# Design review: a minibinder for a winged helix DNA-binding protein

The target is a winged helix DNA-binding protein from Pseudomonadota.

Target sequence: MSDTLSQLESDLNGPLVASAHLVVEGQVPASEFEFGMILTWNAFSRWATSCMSAAGAPDLGMVDIMVLNHICHRGKQKKLADICFTLNFADTHIVSYSLRKLSGSLLISSKKIGKEVFYSPTKKGLALVERYVTVRTKCLVPSIDQNLVEKLSSTARTLREMSGTYDQAARAASSLV

Starting binder sequence: MPTQEELIEAARKATPDNFHSVALDAIMVAARSPDGEEFLRRFLKAKGGDDPDEDLVEEIFERYELAR

Backbone model:
């Protein structure tokens, strides 16, 4: 009886083995970051598709929305490899399929220059993205107060850095074969 | 470790399936090189045939925390 209680007190006061595993160098902050990414990605995906549906294109999925918005960004025509790398897609077939769908919907056009294909938005694609931005300005932007602006900028920098960290870790893990 | 010139040639030969991996190798070499930005620009030019999109260069430097 007393040995059992003493053992429980020792377990509670000594190194918390389960807690120690959770606090292993870098693991607790990384796990919290990863859970935040999961929550944010799922919510962002629902938001983006709802926003695009309200803009008039309910048939566009998340990849289509990311690719179209990127192609419209800054007005420069873009190559498949650059789109994939910028958006961090390692499997180019996912992006290629979306480009075919967007082209078939007349939202983007392609032009072959030498052996490279370049993509740029059509007037229809630009108009769709403008409606997307209008819906976003109406439905999302008012919920973002100015105290969040610096936190969002700092978080975006952290997300970019962690994407590189995960890419390098994945490469290192592949070398362990 | 691949040399800068080996990676330039790998960029020219890269396929859609392996470019991400080849690019990561080039980024690692750039990070260890005093001329890393110049090398990375040459790498991207070898892939695309023209000077790289500055937005792409900026994204790589930020994502992988490369010195400018």
């Amino acid at each position: 009886m007393s040995d059992t209680l003493s053992q429980l007190e020792s377990d509670l006061n000594g190194p918390l083995v389960a807690s120690a595993h959770l606090v292993v160098e870098g693991q607790v902050p990384a796990s919290e970051f990863e859970f935040g990414m999961i929550l944010t990605w799922n919510a962002f995906s629902r938001w983006a598709t709802s926003c695009m549906s309200a803009a008039g294109a309910p048939d566009l999925g998340m990849v289509d929305i990311m690719v179209l918005n990127h192609i419209c960004h800054r007005g420069k025509q873009k190559k498949l490899a650059d789109i994939c790398f910028t958006l961090n897609f390692a499997d180019t077939h996912i992006v290629s399929y979306s480009l075919r769908k967007l082209s078939g919907s007349l939202l983007i056009s392609s032009k072959k220059i030498g052996k490279e294909v370049f993509y740029s938005p059509t007037k229809k694609g630009l108009a769709l993205v403008e409606r997307y931005v209008t819906v976003r300005t109406k439905c999302l932007v008012p919920s973002i107060d100015q105290n969040l602006v610096e936190k969002l900028s700092s978080t975006a920098r952290t997300l970019r850095e962690m994407s590189g960290t995960y890419d390098q870790a994945a490469r290192a893990a592949s070398s362990l074969v | 470790m691949p040399t800068q010139e080996e990676l330039i040639e790998a960029a020219r030969k890269a396929t859609p399936d392996n470019f991400h991996s080849v690019a990561l190798d080039a980024i690692m070499v750039a990070a260890r090189s005093p001329d890393g930005e110049e090398f990375l620009r040459r790498f991207l030019k070898a892939k695309g045939g023209d000077d790289p999109d500055e937005d792409l260069v900026e994204e790589i430097f930020e994502r992988y925390e490369l010195a400018r």

All structures and binding outcomes here are computational predictions, and none has been measured.

## Binder helices 2 and 4 and the loop at position 16

The first candidate, L56F/E65D, enlarges a leucine and shortens a glutamate in binder helix 4. Neither has an assignable partner, because the starting design has no reliable placement on the target. The variant shows a loss in predicted affinity. It is also unplaced, so contacts cannot explain the loss, and the start remains the running best.

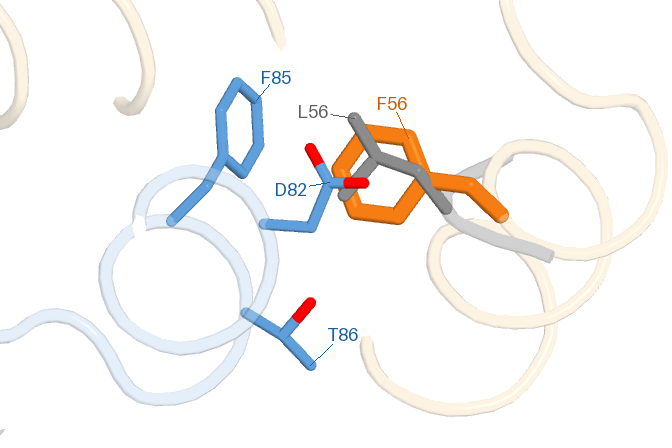
L56F near target D82, F85 and T86, with the old binder overlaid on the new pose, the old side chain gray, the new one orange and target residues blue. Dashes in these pictures mark polar contacts in a single prediction; only those that persist from model to model count as bonds in the text.

P16H/R63K replaces a loop proline with histidine and a helix 4 arginine with lysine, again at positions with no established contacts. Relative to the running best, predicted binding deteriorates. The pose stays uncertain, and the cost could come from either edit.

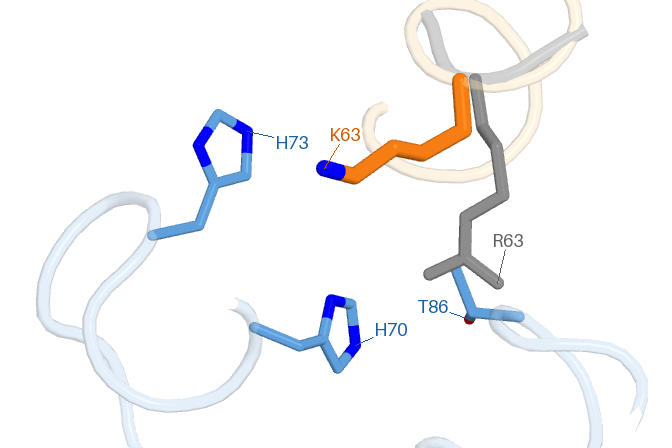
R63K with target H70, H73 and T86, the old binder superimposed on the new pose.

P16K changes the same unplaced proline alone, this time to a flexible, positively charged residue. Modelled binding is essentially unaffected, and the edit is not kept. No dependable pose emerges, though the result suggests that proline is not essential here in the starting design.

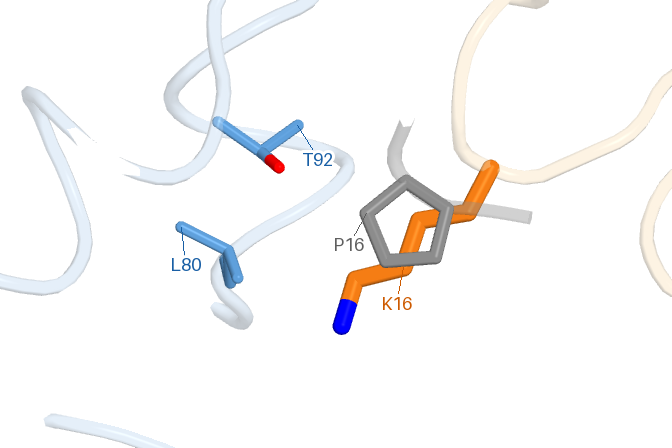
P16K beside target L80 and T92.

I60E/E62R puts a charge in place of a helix 4 isoleucine and reverses a nearby charge, both at sites with unknown partners. The predicted affinity trails that of the running best. The binder remains unplaced; removing a hydrophobic side chain might disturb its own packing, but that is conjecture.

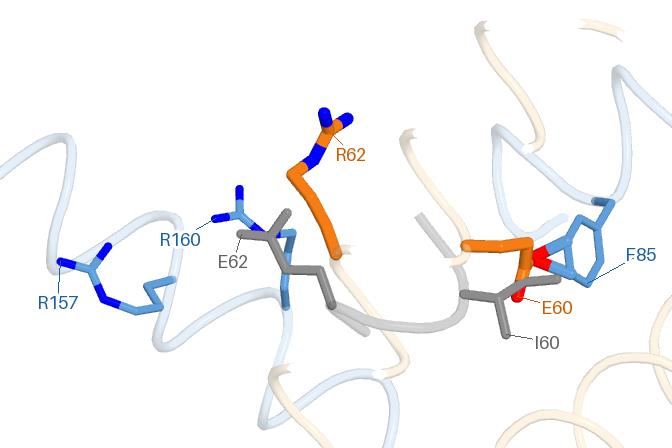
I60E and E62R with target F85, R157 and R160.

I27E makes an isoleucine in binder helix 2 acidic, with no earlier contact to compare against. Once it is made, the modelled interaction is weakened. There is still no trustworthy pose, but this lone edit suggests that position 27 suits a hydrophobic residue better than a carboxylate.

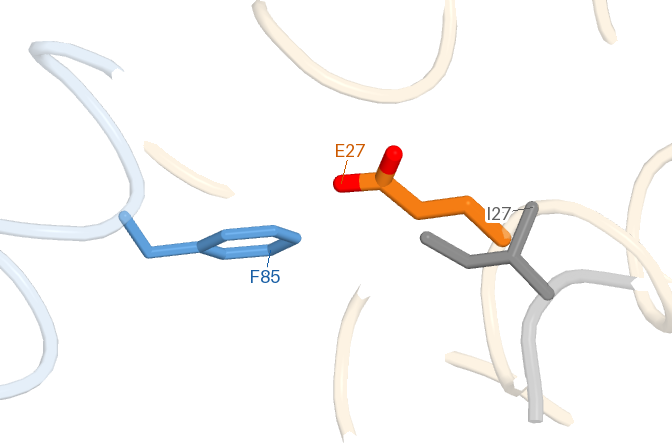
I27E beside target F85.

L56E/R63L trades a leucine for an acid and an arginine for a leucine in helix 4, where contacts remain undefined. Against the target, this variant loses predicted affinity. Both edits make the binder more negative, but without a credible pose no structural cause can be given.

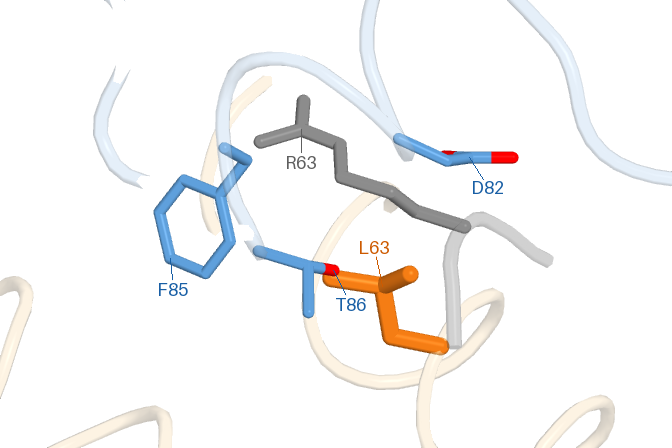
R63L with target D82, F85 and T86, the old binder overlaid on the new pose.

E65V replaces a helix 4 glutamate of unknown role with a small branched side chain. Predicted binding persists about unchanged, so the starting design stands. The placement is still unresolved, and the charge at position 65 seems to matter little in this setting.

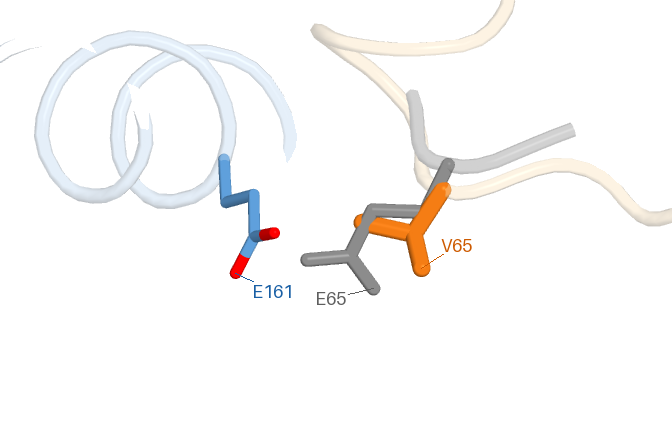
E65V beside target E161.

I60L exchanges a helix 4 isoleucine, so far without a defined partner, for its isomer. Predicted binding improves greatly, and this becomes the running best. The binder now adopts a well-defined pose in which L60 rests against target F85. Leucine branches farther from the backbone and generally suits helices better, so it may steady helix 4 or fit the aromatic ring more closely. Shape appears to matter here as well as hydrophobicity.

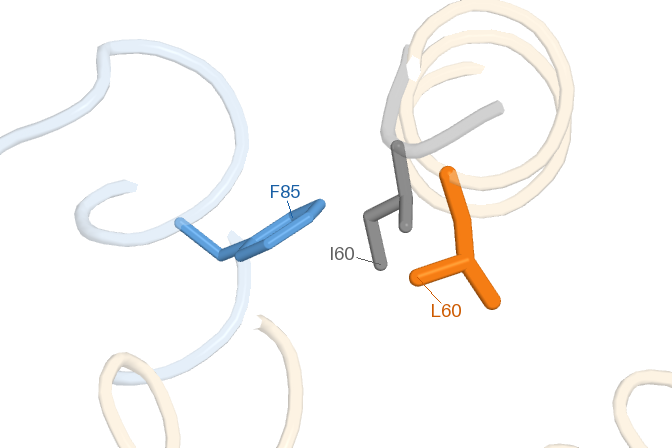
I60L beside target F85.

## The charged surface around target F85

E54D, made on the I60L design, shortens a helix 4 glutamate that lies against target R74. The expected affinity falls far below that of the running best. The binder also loses its defined pose. Since the charge is unchanged, a likely cause is aspartate's shorter reach toward R74, perhaps together with its weaker preference for helices.

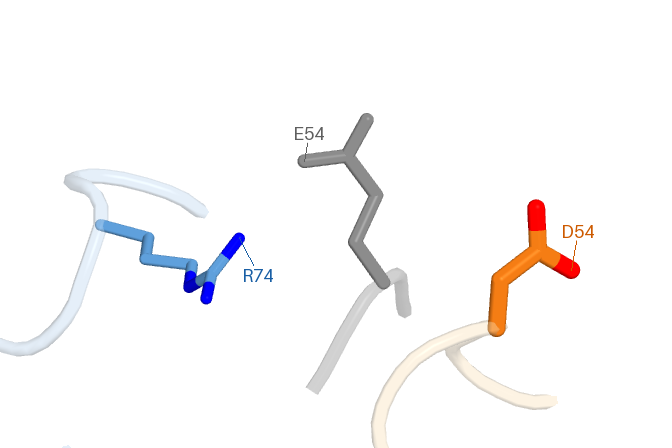
E54D beside target R74.

I27Y/E62R alters binder I27, which touches target F85, and binder E62, which forms a salt bridge with target R160. With both edits made, the predicted interaction is undermined. Y27 still meets F85, while R62 places a positive charge close to R160. Repulsion is a plausible cause, and a new hydrogen bond from binder S21 to target R171 does not offset the loss. The bulk of the tyrosine may also contribute.

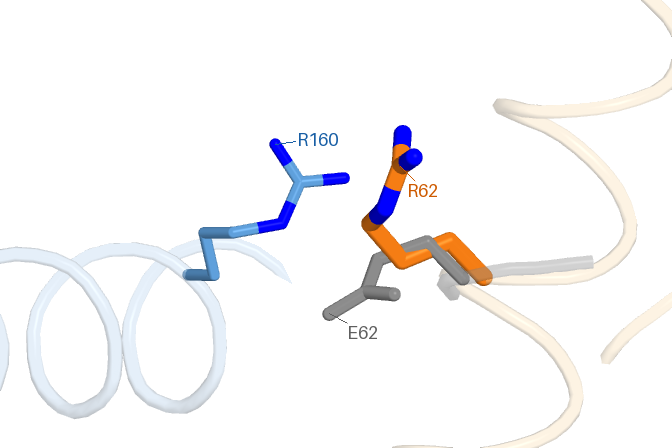
E62R beside target R160.

M28E/K47Y changes a helix 2 methionine that touches target Q168, and a helix 3 lysine that pairs with target D82 but sits near the like charge of target K79. The variant shows a gain in predicted affinity, and both edits are carried forward. Y47 lies against K79 and D82 and hydrogen bonds to D82. E28 has no consistent partner in this model, and binder D55 loses contact with target H73. Tyrosine plausibly relieves the repulsion while keeping a polar link to D82, although neither edit is tested alone.

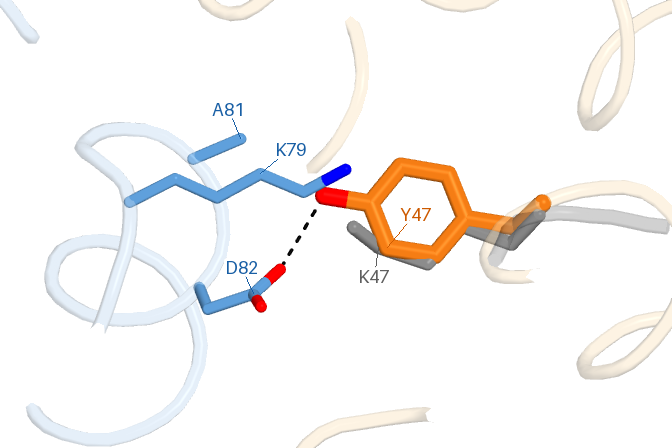
K47Y with target K79, A81 and D82.

E54D/E65R shortens binder E54, now in a salt bridge with target R74, and reverses the charge of binder E65, which has no lasting contact. Relative to the running best, predicted binding deteriorates sharply. D54 no longer holds R74, R65 meets target E161, and the pose shifts. Binder P16 moves from target L80 to H93, and binder F19 from target A81 to C84. Binder D17 gives up its hydrogen bond to target T92 and ends up near the like charge of target D91. Losing the link to R74 may be what lets the binder slide.

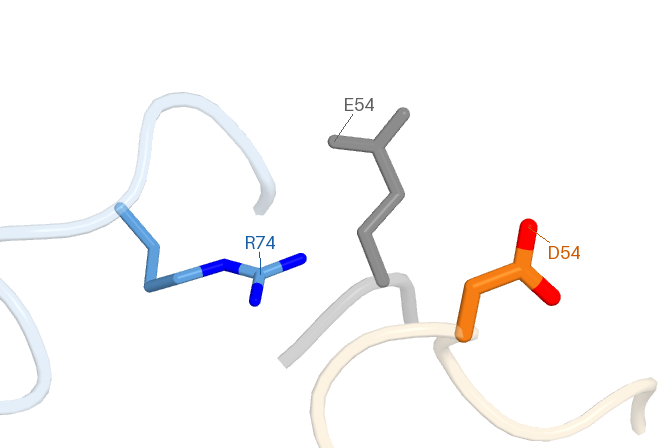
E54D, from the E54D/E65R candidate, beside target R74.

The next candidate applies E54D alone to the same running best, changing only the glutamate paired with target R74. Predicted binding suffers badly. No reliable pose remains, and the shortening is enough to cause a large loss without E65R. This supports the inference that position 54 needs glutamate's length and that negative charge alone is insufficient.

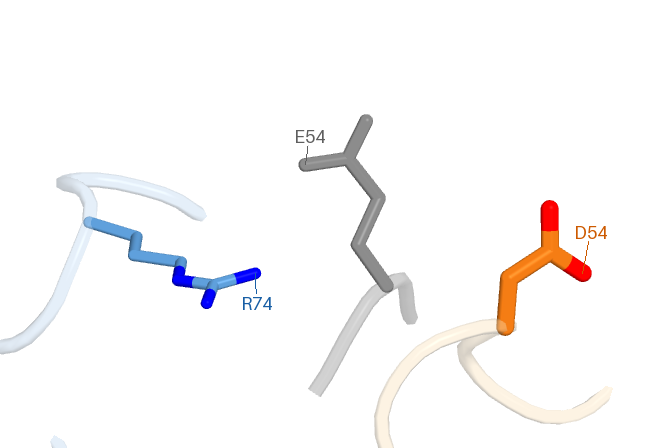
E54D as a single edit, beside target R74.

## Binder helix 2 and the acidic side of helix 4

L24V/E58N trims a helix 2 leucine that touches target D167 and R171, and neutralizes a helix 4 glutamate paired with target R74. The computed affinity trails that of the running best. V24 retains R171 but not D167, and N58 only grazes R74. Binder E54 gains packing against R74, but binder E59 leaves target F85 and binder E62 loses its salt bridge to target R160. Reduced packing and weaker charge pairing are both plausible causes.

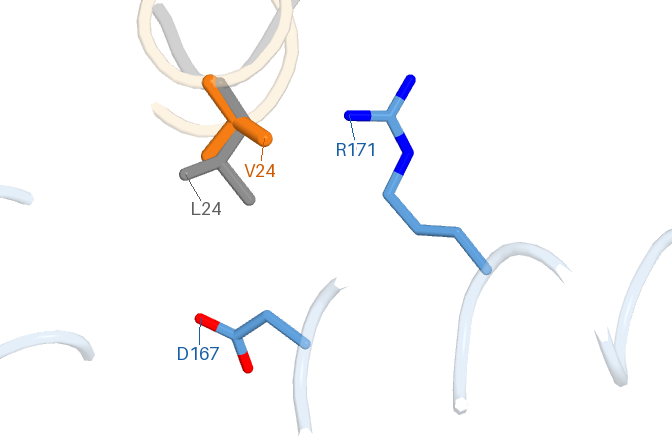
L24V with target D167 and R171.

A23Y/E62Y introduces tyrosines at binder A23, which sits against target F85, and binder E62, the salt bridge partner of target R160. Once these are made, the modelled interaction is severely weakened. Each tyrosine touches the same partner as before, but the charge pair is gone and binder H20 loses contact with F85. New contacts from binder Y47, D53 and D55 to target A81, D82 and H73, respectively, do not compensate. A large ring at position 23 may crowd the space around F85, though its effect cannot be separated from that of E62Y.

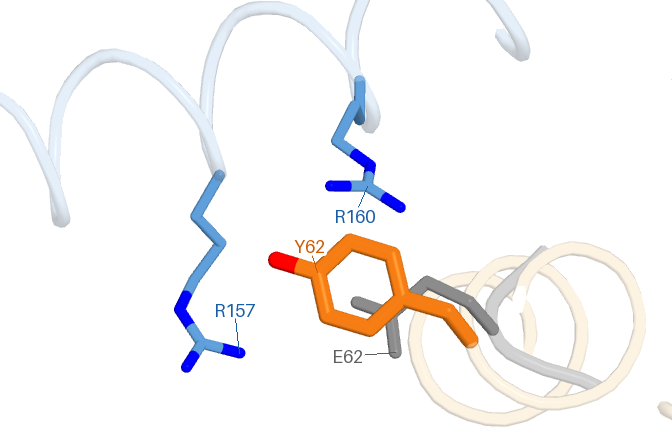
E62Y with target R157 and R160.

H20L/L24H swaps residue types along helix 2. Binder H20 touches target F85, N88 and A90 and hydrogen bonds to N88, while binder L24 lies against target D167 and R171. The variant shows no appreciable change in predicted affinity and is not adopted. L20 keeps F85 and A90, and H24 merely brushes F85, N88, D167 and R171. Binder D25 loses its salt bridge to R171, and binder R63 its hydrogen bond to N88. Hydrophobic contact at position 20 may help balance these losses, along with new packing of binder Y47 on target A81 and binder D51 on target K76.

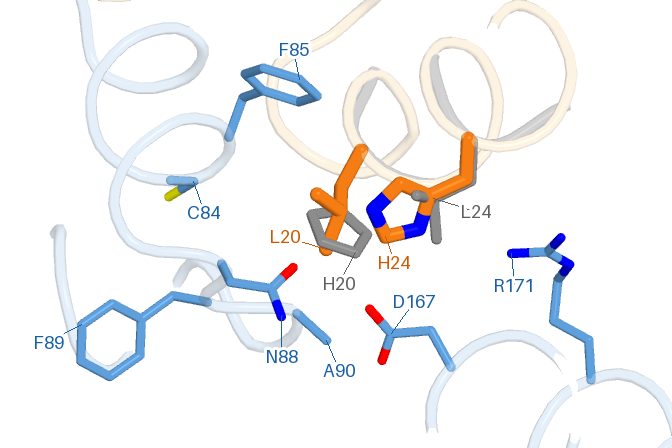
H20L and L24H with target C84, F85, N88, F89, A90, D167 and R171.

## Nonpolar positions on binder helices 3 and 4

L56Y enlarges a helix 4 leucine that nestles against target D82 and F85. Relative to the running best, predicted binding drops steeply. The binder can no longer be placed with confidence, which suggests that the site has too little room for an aromatic ring. The earlier losses with phenylalanine and glutamate here fit a preference for leucine, although each came with another edit in an unplaced design.

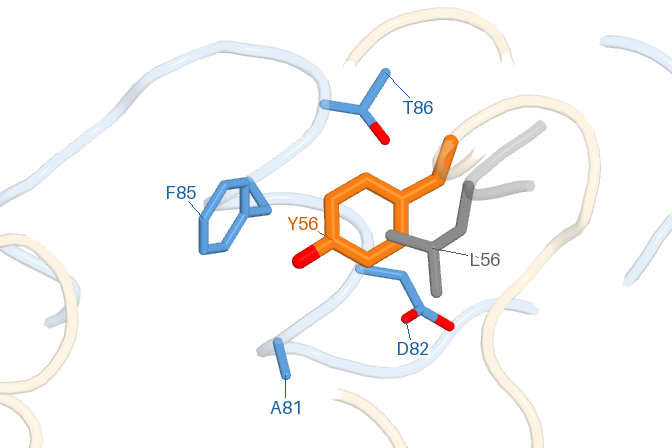
L56Y with target A81, D82, F85 and T86.

G48A/L66A changes a helix 3 glycine with no persistent target contact and a helix 4 leucine that touches target R157, R160 and E161. Predicted binding improves, and both edits are kept. A48 still has no regular partner, and A66 retains R160 and E161. Binder L24 loses contact with target R171, and binder E62 loses its salt bridge to R160, so the contacts do not explain the gain. Alanine may stabilize helix 3 better than glycine, or a smaller residue at 66 may sit more comfortably among charged neighbors.

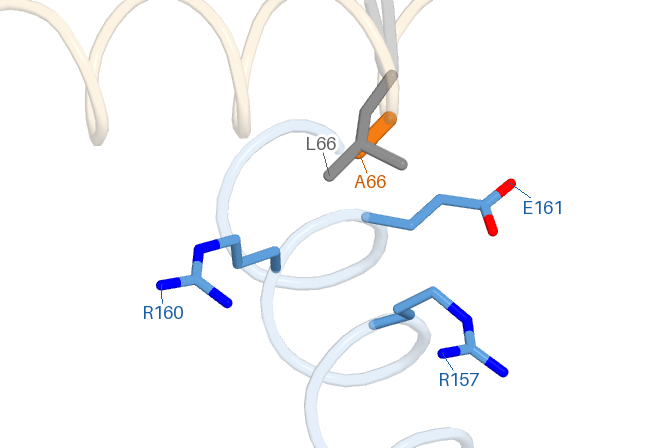
L66A with target R157, R160 and E161.

## The interface as a whole

The best design overall is M28E/K47Y/G48A/I60L/L66A. It has a confidently modelled interface and is predicted to bind far better than the start.

Final binder sequence: MPTQEELIEAARKATPDNFHSVALDAIEVAARSPDGEEFLRRFLKAYAGDDPDEDLVEELFERYEAAR

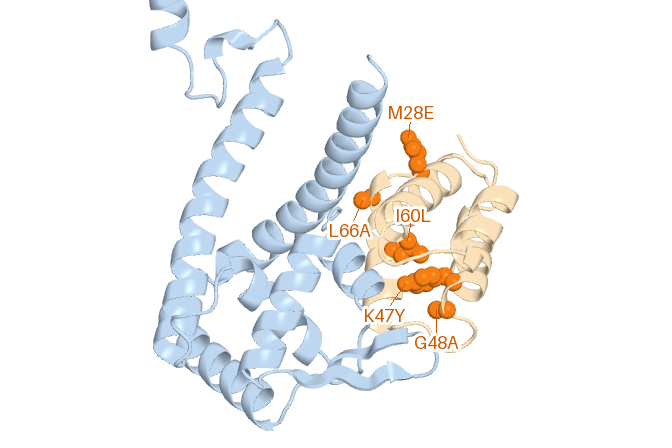
The final complex, with the target pale blue, the binder pale orange and side chains that differ from the start as orange spheres.

The predictions favor a closely fitted, largely hydrophobic surface around target F85, formed by binder F19, H20, A23 and I27 on helix 2 and L56, E59, L60 and R63 on helix 4. Leucine at 60 and at 56 has the clearest support from single edits. Position 27 appears to suit an aliphatic residue and position 23 a small one, though the evidence at 23 comes from a paired edit. Binder H20 and R63 add hydrogen bonds to target N88, but one candidate loses these at little predicted cost.

Around this center, the models favor acids facing the target's basic residues. Binder E54, D55 and E58 pair with target R74, with glutamate strongly preferred over aspartate at 54. Binder D51 pairs with target K76, binder D53 and D55 with target K78, and binder E59 with target R160. In the final model, binder D25 and E28 both reach target R171, and E28 also hydrogen bonds to target Q168. Where target K79 and D82 present opposite charges together, a neutral hydrogen bond donor such as binder Y47 appears suitable. Alanines at 48 and 66 are favored as a pair.

The predictions argue against shortening E54 or placing an aromatic ring at 56. More tentatively, they disfavor bulk at 23, loss of the acid at 58 and a positive charge at 62 opposite target R160. Even conservative edits deserve individual checks, since I60L and E54D produce large predicted changes in opposite directions.